The target is a peptidase inhibitor family I36 protein from Streptomyces.

Target sequence: MSMSTVLRKAGALAVAITAAITLGTSQAQATTAAGTVHGCPSGAFCIYPENAEWNNDVPSHIYWEGMYNLVDQYGHHYLLNNQTDGWVVDICRKYNGVDCPWYMVQGASWSLDLTEINSVVLRPRW

Starting nanobody, numbered sequentially along the chain: EVQLVESGGGVVQPGGSLRLSCVASRIFDDDTQMAWYRQTPGNQRDWLATIVFSRGTFYADSVKGRFTVSRDNAKNTVYLQMNSLRPEDTALYYCRDERDQYWGQGTLVTVSS

Predicted complex (target, then binder):
């Protein structure tokens, strides 16, 4: 279950984007984080391109803890909350994490029209 | 406090169908978010489906195409229609009011020949 994954979520995974891809053995070790789903790293929330379903397991945006304003995200996108430790993603109508009546639980995948959704907040469950 | 009562569980053969109901003690509105989960012994509750009344329905890959969530606002009820049931669908099924974060007591589904 576990554990101290939260501390690594913010730091380690940001670095993995730059380093993990270039060597074959590095790819195998990146996949030892056996929680990668549809190309979304364990600990992350991912958005996929408009009307592209899982886009051959390539997210267009990968987010780590925090609040993020969505820019130029219109129409239907696949979303995947692949965070750990029960973390959720608030779905907010306004920018800056305001007016968030719904949230995606850990493990949820939604196909959602993002036209009226202007921010998301990655946070612990209350 | 919101009360949720699941019903409709039972024993069914593989390939069969079952409809679960979840009756809530509050009036639903456009921001209502209800979800279905299931739990097998020794495991955490797995998310299966969510209905956001103003936005649509969403499903886990394991049940997409077989399970359908729906609602009846006049009865304050959310349903889970389960088709093409398999033995691995055997579990205790829960509904949850995600906004107010209440669970029901669960209803048991057993799929066995």
């Amino acid at each position: 279950m576990s554990m101290s994954t939260v501390l690594r979520k913010a730091g380690a995974l940001a670095v993995a984007i730059t380093a993990a891809i270039t060597l074959g053995t590095s790819q195998a070790q990146a996949t030892t984080a056996a929680g990668t789903v549809h190309g979304c790293p364990s600990g992350a929330f991912c958005i996929y391109p408009e009307n592209a379903e899982w886009n051959n397991d390539v997210p267009s945006h990968i987010y780590w803890e925090g609040m993020y304003n969505l820019v130029d995200q219109y129409g239907h996108h696949y979303l995947l909350n692949n965070q750990t430790d029960g973390w959720v993603v608030d779905i907010c109508r306004k920018y800056n994490g305001v007016d968030c009546p719904w949230y995606m639980v850990q493990g949820a995948s939604w196909s959602l029209d993002l036209t009226e959704i202007n921010s998301v907040v990655l946070r612990p469950r209350w | 406090e919101v009360q949720l009562v699941e019903s409709g569980g039972g024993v069914v053969q593989p390939g069969g169908s079952l409809r679960l109901s979840c009756v809530a003690s509050r009036i639903f509105d456009d921001d209502t978010q209800m979800a279905w989960y299931r739990q097998t012994p020794g495991n955490q509750r797995d998310w299966l489906a969510t209905i956001v009344f103003s936005r649509g329905t969403f499903y886990a890959d394991s049940v997409k195409g077989r399970f359908t969530v729906s609602r009846d606002n006049a009865k304050n009820t959310v349903y889970l229609q389960m088709n093409s049931l398999r033995p691995e669908d055997t579990a205790l099924y829960y509904c949850r009011d995600e906004r107010d974060q209440y669970w029901g007591q669960g209803t048991l589904v057993t799929v066995s020949s």

All structures and binding effects here are computed estimates that only experiments could confirm.

The first round examines R55L with R99T, and predicted binding is enhanced. In the binder's CDR2, R55 lies against target W102 and L112 and forms a salt bridge with E116, but sits close to the positive R93. Leucine gives up the bridge and the repulsion while keeping the hydrophobic contacts, plausibly a good trade. Position 99, in CDR3, makes no lasting contact either way. Both mutations enter the running best.

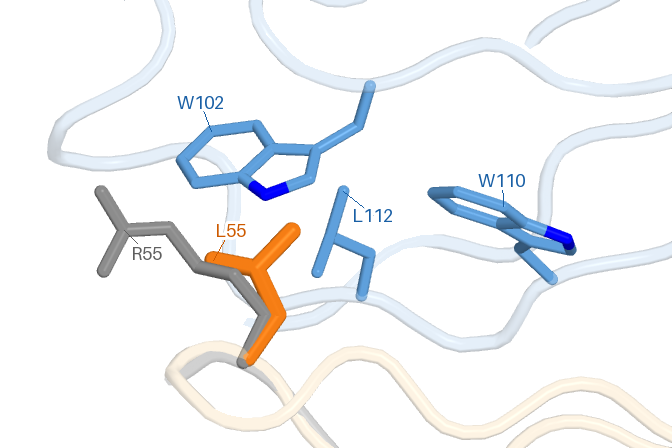
R55L beside target W102, W110 and L112, with the old side chain gray, the new one orange and target residues blue. The close-ups each come from a single predicted structure, whose polar contacts are dashed; some don't hold up in repeat predictions, and the text doesn't count them.

With Q33R, V52Y, F58H and Q101I introduced, predicted affinity falls sharply, and the binder has no reliable placement. Its CDR1 residue Q33 had hydrogen-bonded to the target's Y103 backbone, while V52 and F58 in CDR2 both rested on target W110. Added bulk and polarity may disturb that fit, though no single mutation can be blamed.

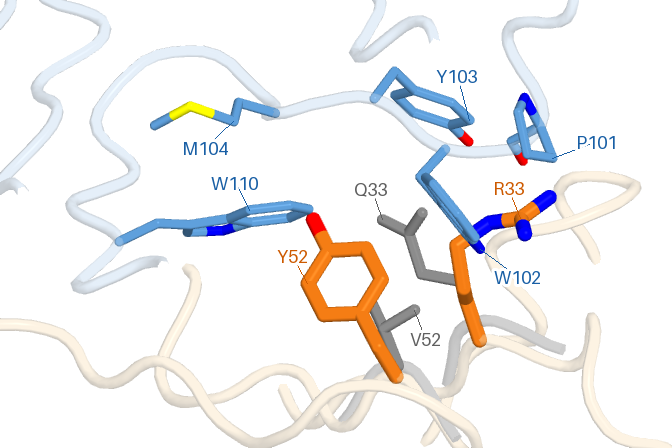
Q33R and V52Y overlaid on the earlier pose, with target W102, Y103 and W110.

My expectation is that L55Y with Y59M weakens binding. The tyrosine keeps leucine's contacts with target W102 and L112 and adds a hydrogen bond to the D113 backbone, but binder D31 loses touch with target P101. Position 59 only grazes target S109 either way. Perhaps the larger ring shifts the binder.

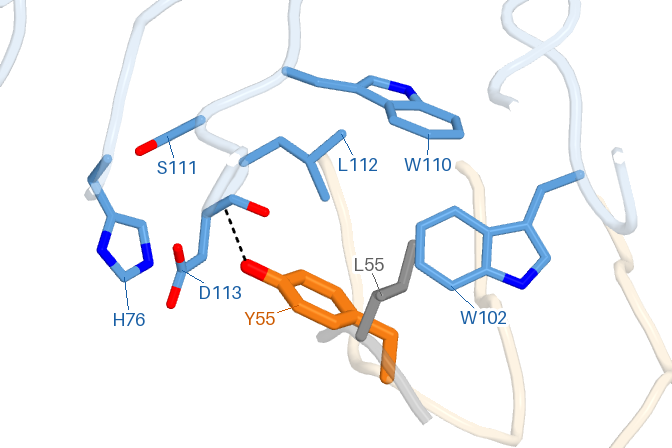
L55Y among target W102, W110, L112 and D113.

Next come S54P, L55I, T99R and Q101E, which diminish predicted binding. I55 additionally reaches target W110, P54 and R99 make only glancing contact, and E101 makes none that lasts. Elsewhere, binder D31 and E98 lose hydrogen bonds to target W102 and Y103, and V52 leaves W110. Those losses may outweigh the gain.

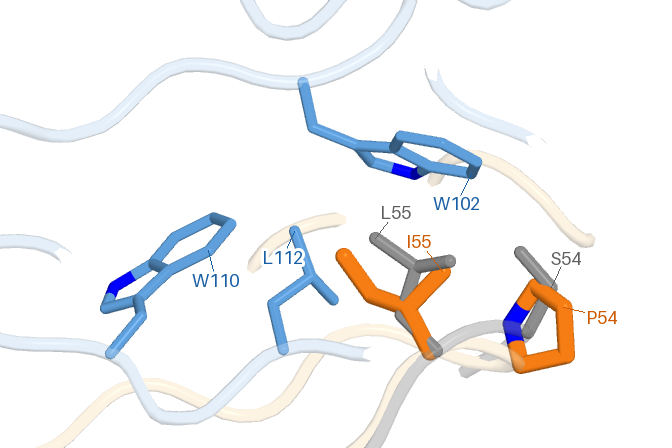
L55I and S54P near target W102, W110 and L112.

With F58I, Y59R, E98P and Q101L, modelled affinity drops steeply and no dependable complex emerges. Binder F58 had covered target W110, S111 and L112. E98, in CDR3, had made backbone and side-chain hydrogen bonds with target Y103 and a salt bridge with R125. Proline has neither a backbone NH nor a charge, making it a likely contributor.

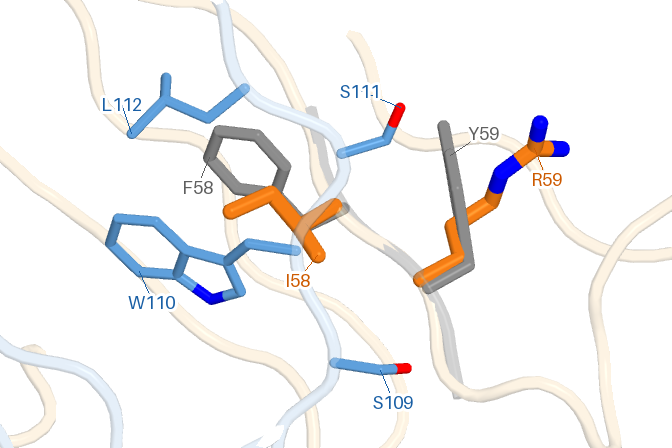
F58I and Y59R overlaid on the earlier pose, with target S109 through L112.

I expect E98W with Q101R to weaken binding greatly. The binder's position becomes uncertain. The pair removes the acid that paired with target R125 and adds a positive charge to the same loop, where binder R96 already lies near that arginine, so electrostatics may be responsible.

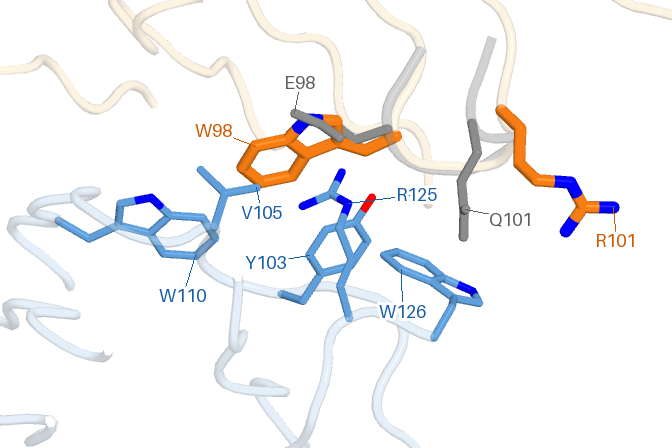
E98W and Q101R overlaid on the earlier pose, with target Y103, R125 and W126.

The following round tests D31A, T50Q, L55G and Q101L, and predicted binding is much diminished, with no trustworthy arrangement. Alanine cannot keep the salt bridge from binder D31 to target R93, glycine strips away the side chain covering W102 and L112, and glutamine lengthens a residue lying against W110. Any of these could matter.

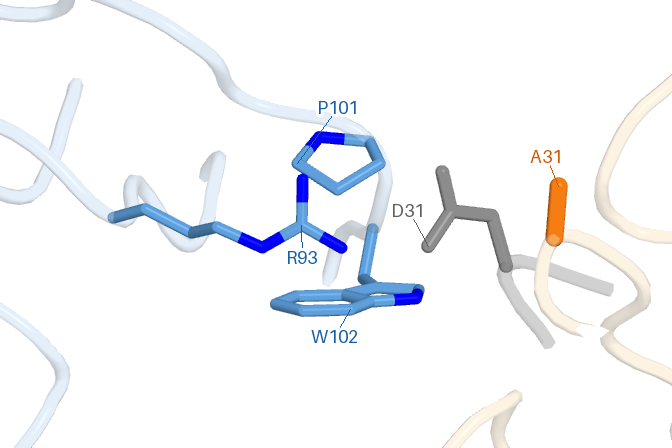
D31A overlaid on the earlier pose, with target R93, P101 and W102.

With F58Y and E98Y in place, computed affinity falls a long way and the binder finds no settled position. Position 58 merely gains a hydroxyl, whereas 98 again loses the charge that paired with target R125. I suspect the latter more.

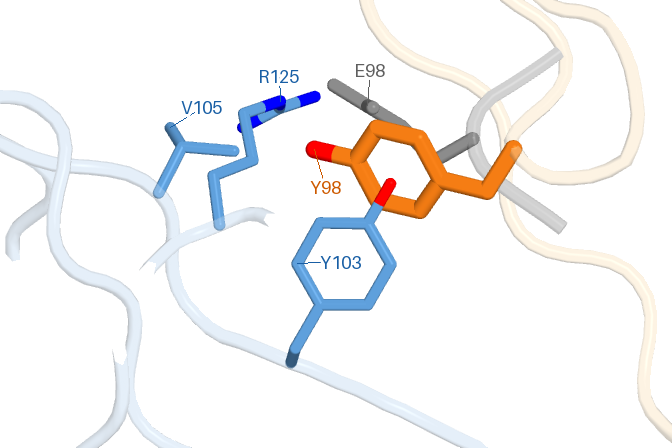
E98Y overlaid on the earlier pose, with target Y103, V105 and R125.

My forecast for L55I with F58L is much weaker binding. Both side chains stay hydrophobic, yet the complex is no longer reliably modelled. Since an earlier I55 variant did dock, the target strand from W110 to L112 may need the broad, flat ring of binder F58.

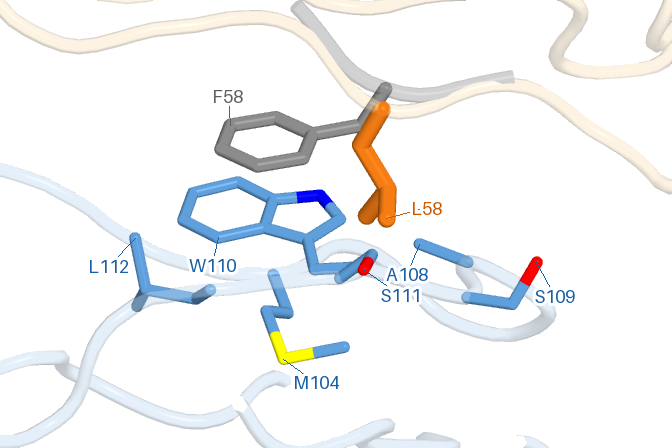
F58L overlaid on the earlier pose, with target W110, S111 and L112.

Here T50G, S54A, L55I and Y59S are examined, and predicted binding is greatly diminished. G50 loses threonine's contact with target W110 and S59 no longer brushes S109, while A54 and I55 keep their predecessors' contacts. Glycine might leave a gap or loosen the binder's strand, but the contacts hardly explain so large a drop.

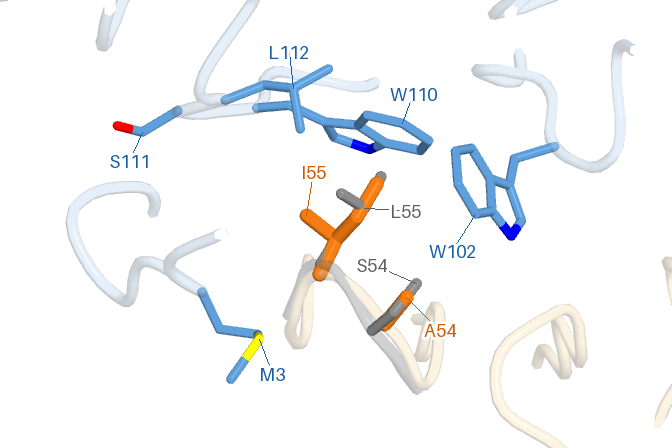
L55I and S54A near target W102, W110 and L112, with the old binder superposed on the new pose.

With V52I, S54A, D100Y and Q101E introduced, predicted affinity rises. Isoleucine meets target W102 and W110 as valine did, perhaps filling the space better. Binder Q101 only skimmed target Y103 and W126, whereas E101 forms a salt bridge with R125, which it did not manage in its earlier combination. A54 still grazes target W102, and Y100 has no stable contact. All four join the running best, their individual shares unknown.

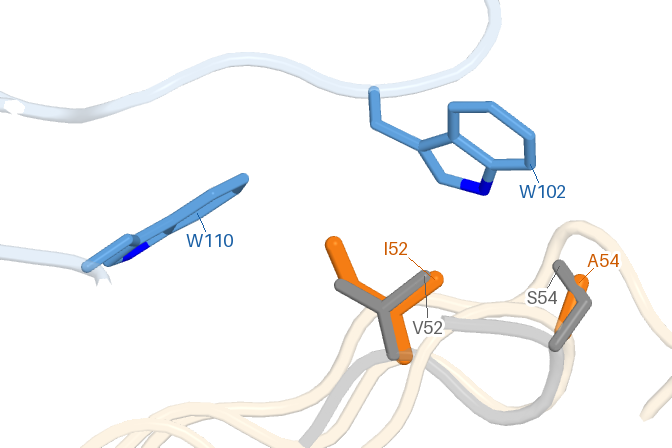
V52I and S54A beside target W102 and W110.

I anticipate that D31F with T50W weakens binding severely. No convincing complex remains. Phenylalanine removes the binder's acidic partner for target R93, and tryptophan may be too large where threonine now just reaches target W110.

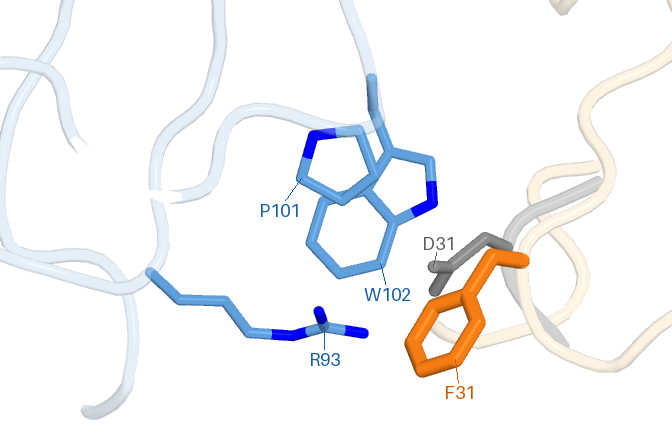
D31F overlaid on the earlier pose, with target R93, P101 and W102.

This round examines I52T with L55Q, and modelled binding is strongly diminished. Q55 still meets target W102 and L112, but T52 keeps only W102. Binder W47, in the framework, also loses target W110, and F58 loses S111 and L112. Polar side chains seem to suit this greasy patch poorly, loosening their neighbors too.

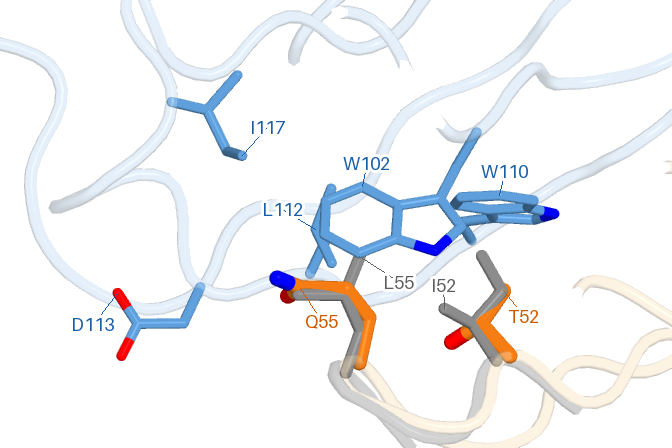
L55Q and I52T with target W102, W110 and L112.

With F58Y and Y59F, predicted affinity falls. Y58 retains target W110 but loses S111 and L112, F59 still skims S109, and the bridge from binder E101 to target R125 disappears. The hydroxyl may displace the ring. Because this variant still docks, E98Y looks the likelier cause of the earlier collapse with F58Y.

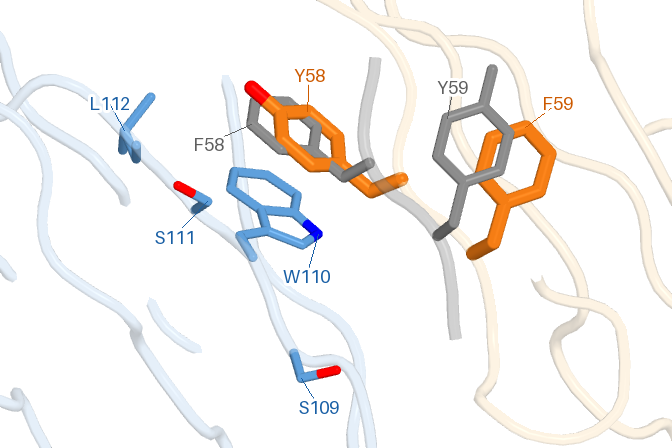
F58Y and Y59F along target S109 through L112.

My expectation is that I52V with T99E weakens binding. Valine still touches target W102 and W110, and E99 finds no partner. Binder A54 settles against W102, but D31 loses its backbone hydrogen bond there and E101 loses target R125. This fits a preference for isoleucine at 52, though the added acid could equally be responsible.

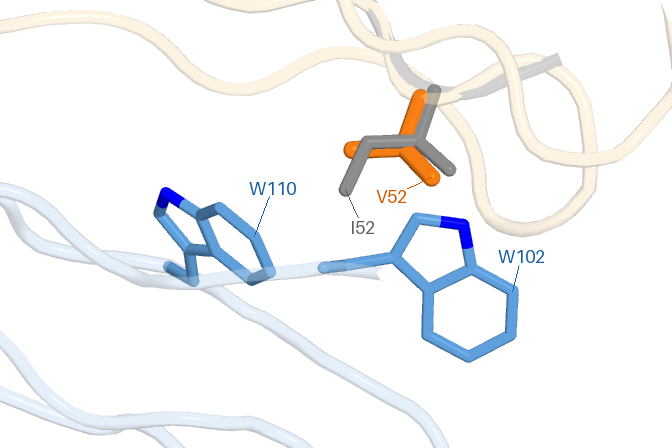
I52V beside target W102 and W110.

Next are D31V, I52W, L55M and E101A, which greatly diminish predicted binding and leave the binder's placement unresolved. The acids that paired with target R93 and R125 are gone, and tryptophan probably crowds the space isoleucine occupied against W102 and W110.

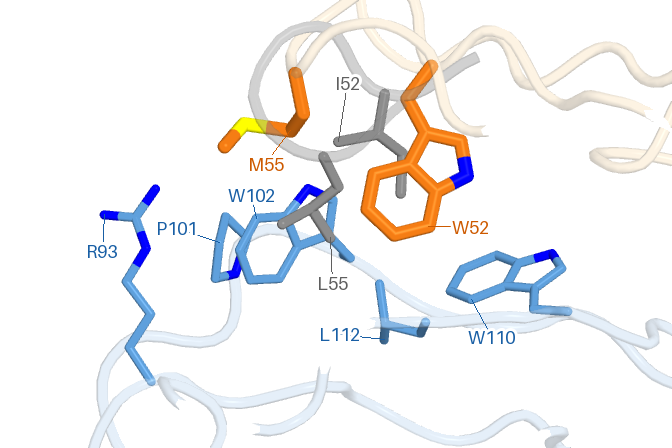
I52W and L55M overlaid on the earlier pose, with target W102, W110 and L112.

With F53E and Y59A introduced, computed affinity rises. Position 53 makes no lasting contact before or after, and 59 still only brushes target S109. Elsewhere, binder D31 and A54 now lie against target W102, and framework D61 against target W54, while D31's backbone hydrogen bond and Q33's contact with W102 are lost. The benefit seems indirect, perhaps a small resettling of the binder. Both mutations join the running best.

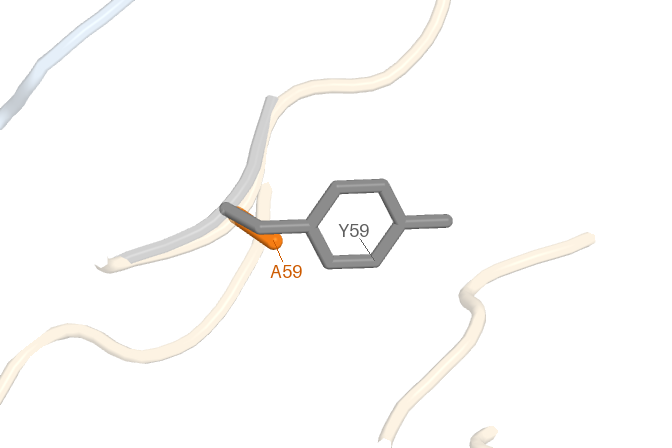
Y59A with the old binder superposed on the new pose and no target residue near enough to draw.

I expect T50N, I52P, R96S and E98R to weaken binding drastically. The complex cannot be modelled with confidence. Removing binder R96 should ease repulsion from target R125, but E98R turns a salt-bridge partner into another like charge, and proline may distort CDR2 where it meets target W102 and W110.

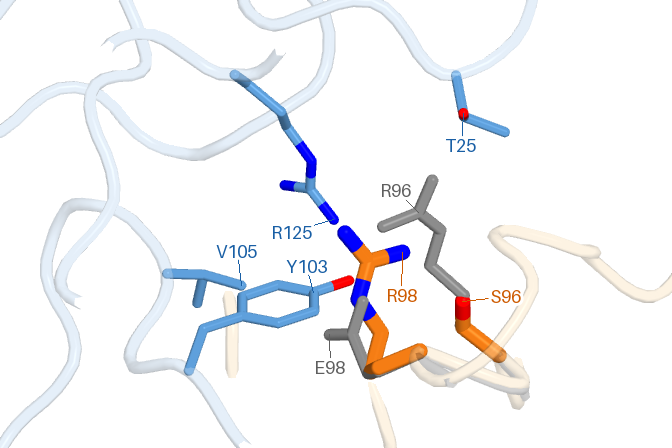
E98R and R96S overlaid on the earlier pose, with target Y103, V105 and R125.

Here F58S and E98Y are examined, and predicted binding is much diminished, again without a credible placement. Serine is too small to span target W110 to L112 as phenylalanine did, and tyrosine cannot supply the salt bridge to R125.

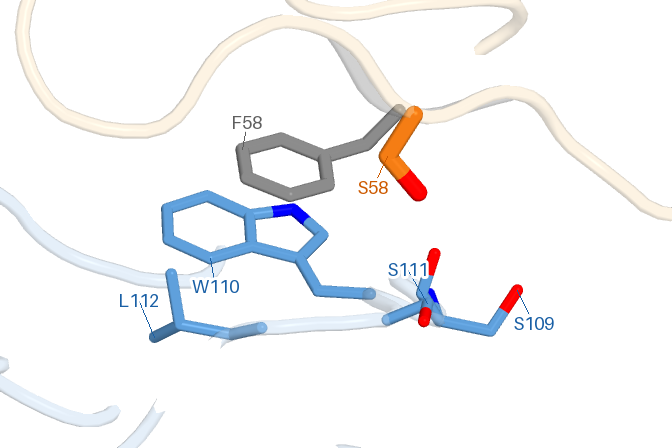
F58S overlaid on the earlier pose, with target S109 through L112.

The best design overall carries V52I, F53E, S54A, R55L, Y59A, R99T, D100Y and Q101E. Its interface is confidently modelled, and it is predicted to bind far better than the starting nanobody.

Final sequence: EVQLVESGGGVVQPGGSLRLSCVASRIFDDDTQMAWYRQTPGNQRDWLATIIEALGTFAADSVKGRFTVSRDNAKNTVYLQMNSLRPEDTALYYCRDETYEYWGQGTLVTVSS

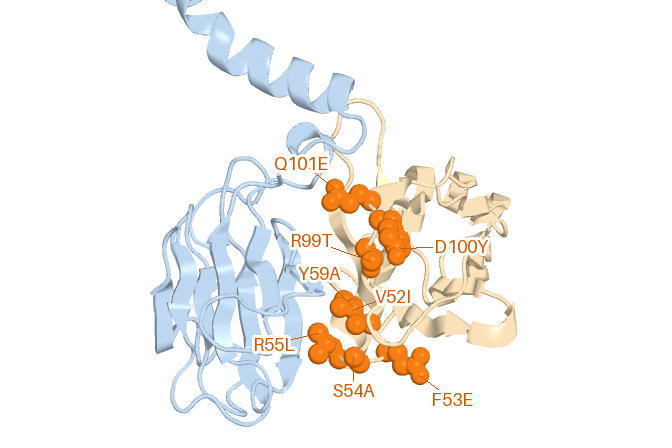
The final complex, with the target pale blue, the binder pale orange and side chains that differ from the start as orange spheres.

The predictions favor a binder that covers the target's W102, W110 and L112 with well-fitted hydrophobic side chains: isoleucine at 52, leucine at 55 and phenylalanine at 58, alongside framework W47. Around that patch they favor acids facing the target's arginines, with D31 at R93 and both E98 and E101 at R125. Binder Q33 and E98 also hydrogen-bond to target Y103, and D61 to target H38.

Since mutations always came in groups, these preferences are inferences. Every variant that replaces binder D31, T50, F58 or E98 is predicted to fare worse, so those are best kept. The predictions also discourage large aromatics at 52 and 55, polar residues in the hydrophobic patch and further positive charge near target R125. Binder positions 53, 59, 99 and 100 touch little and appear to offer more freedom, although changes there may still shift the fit.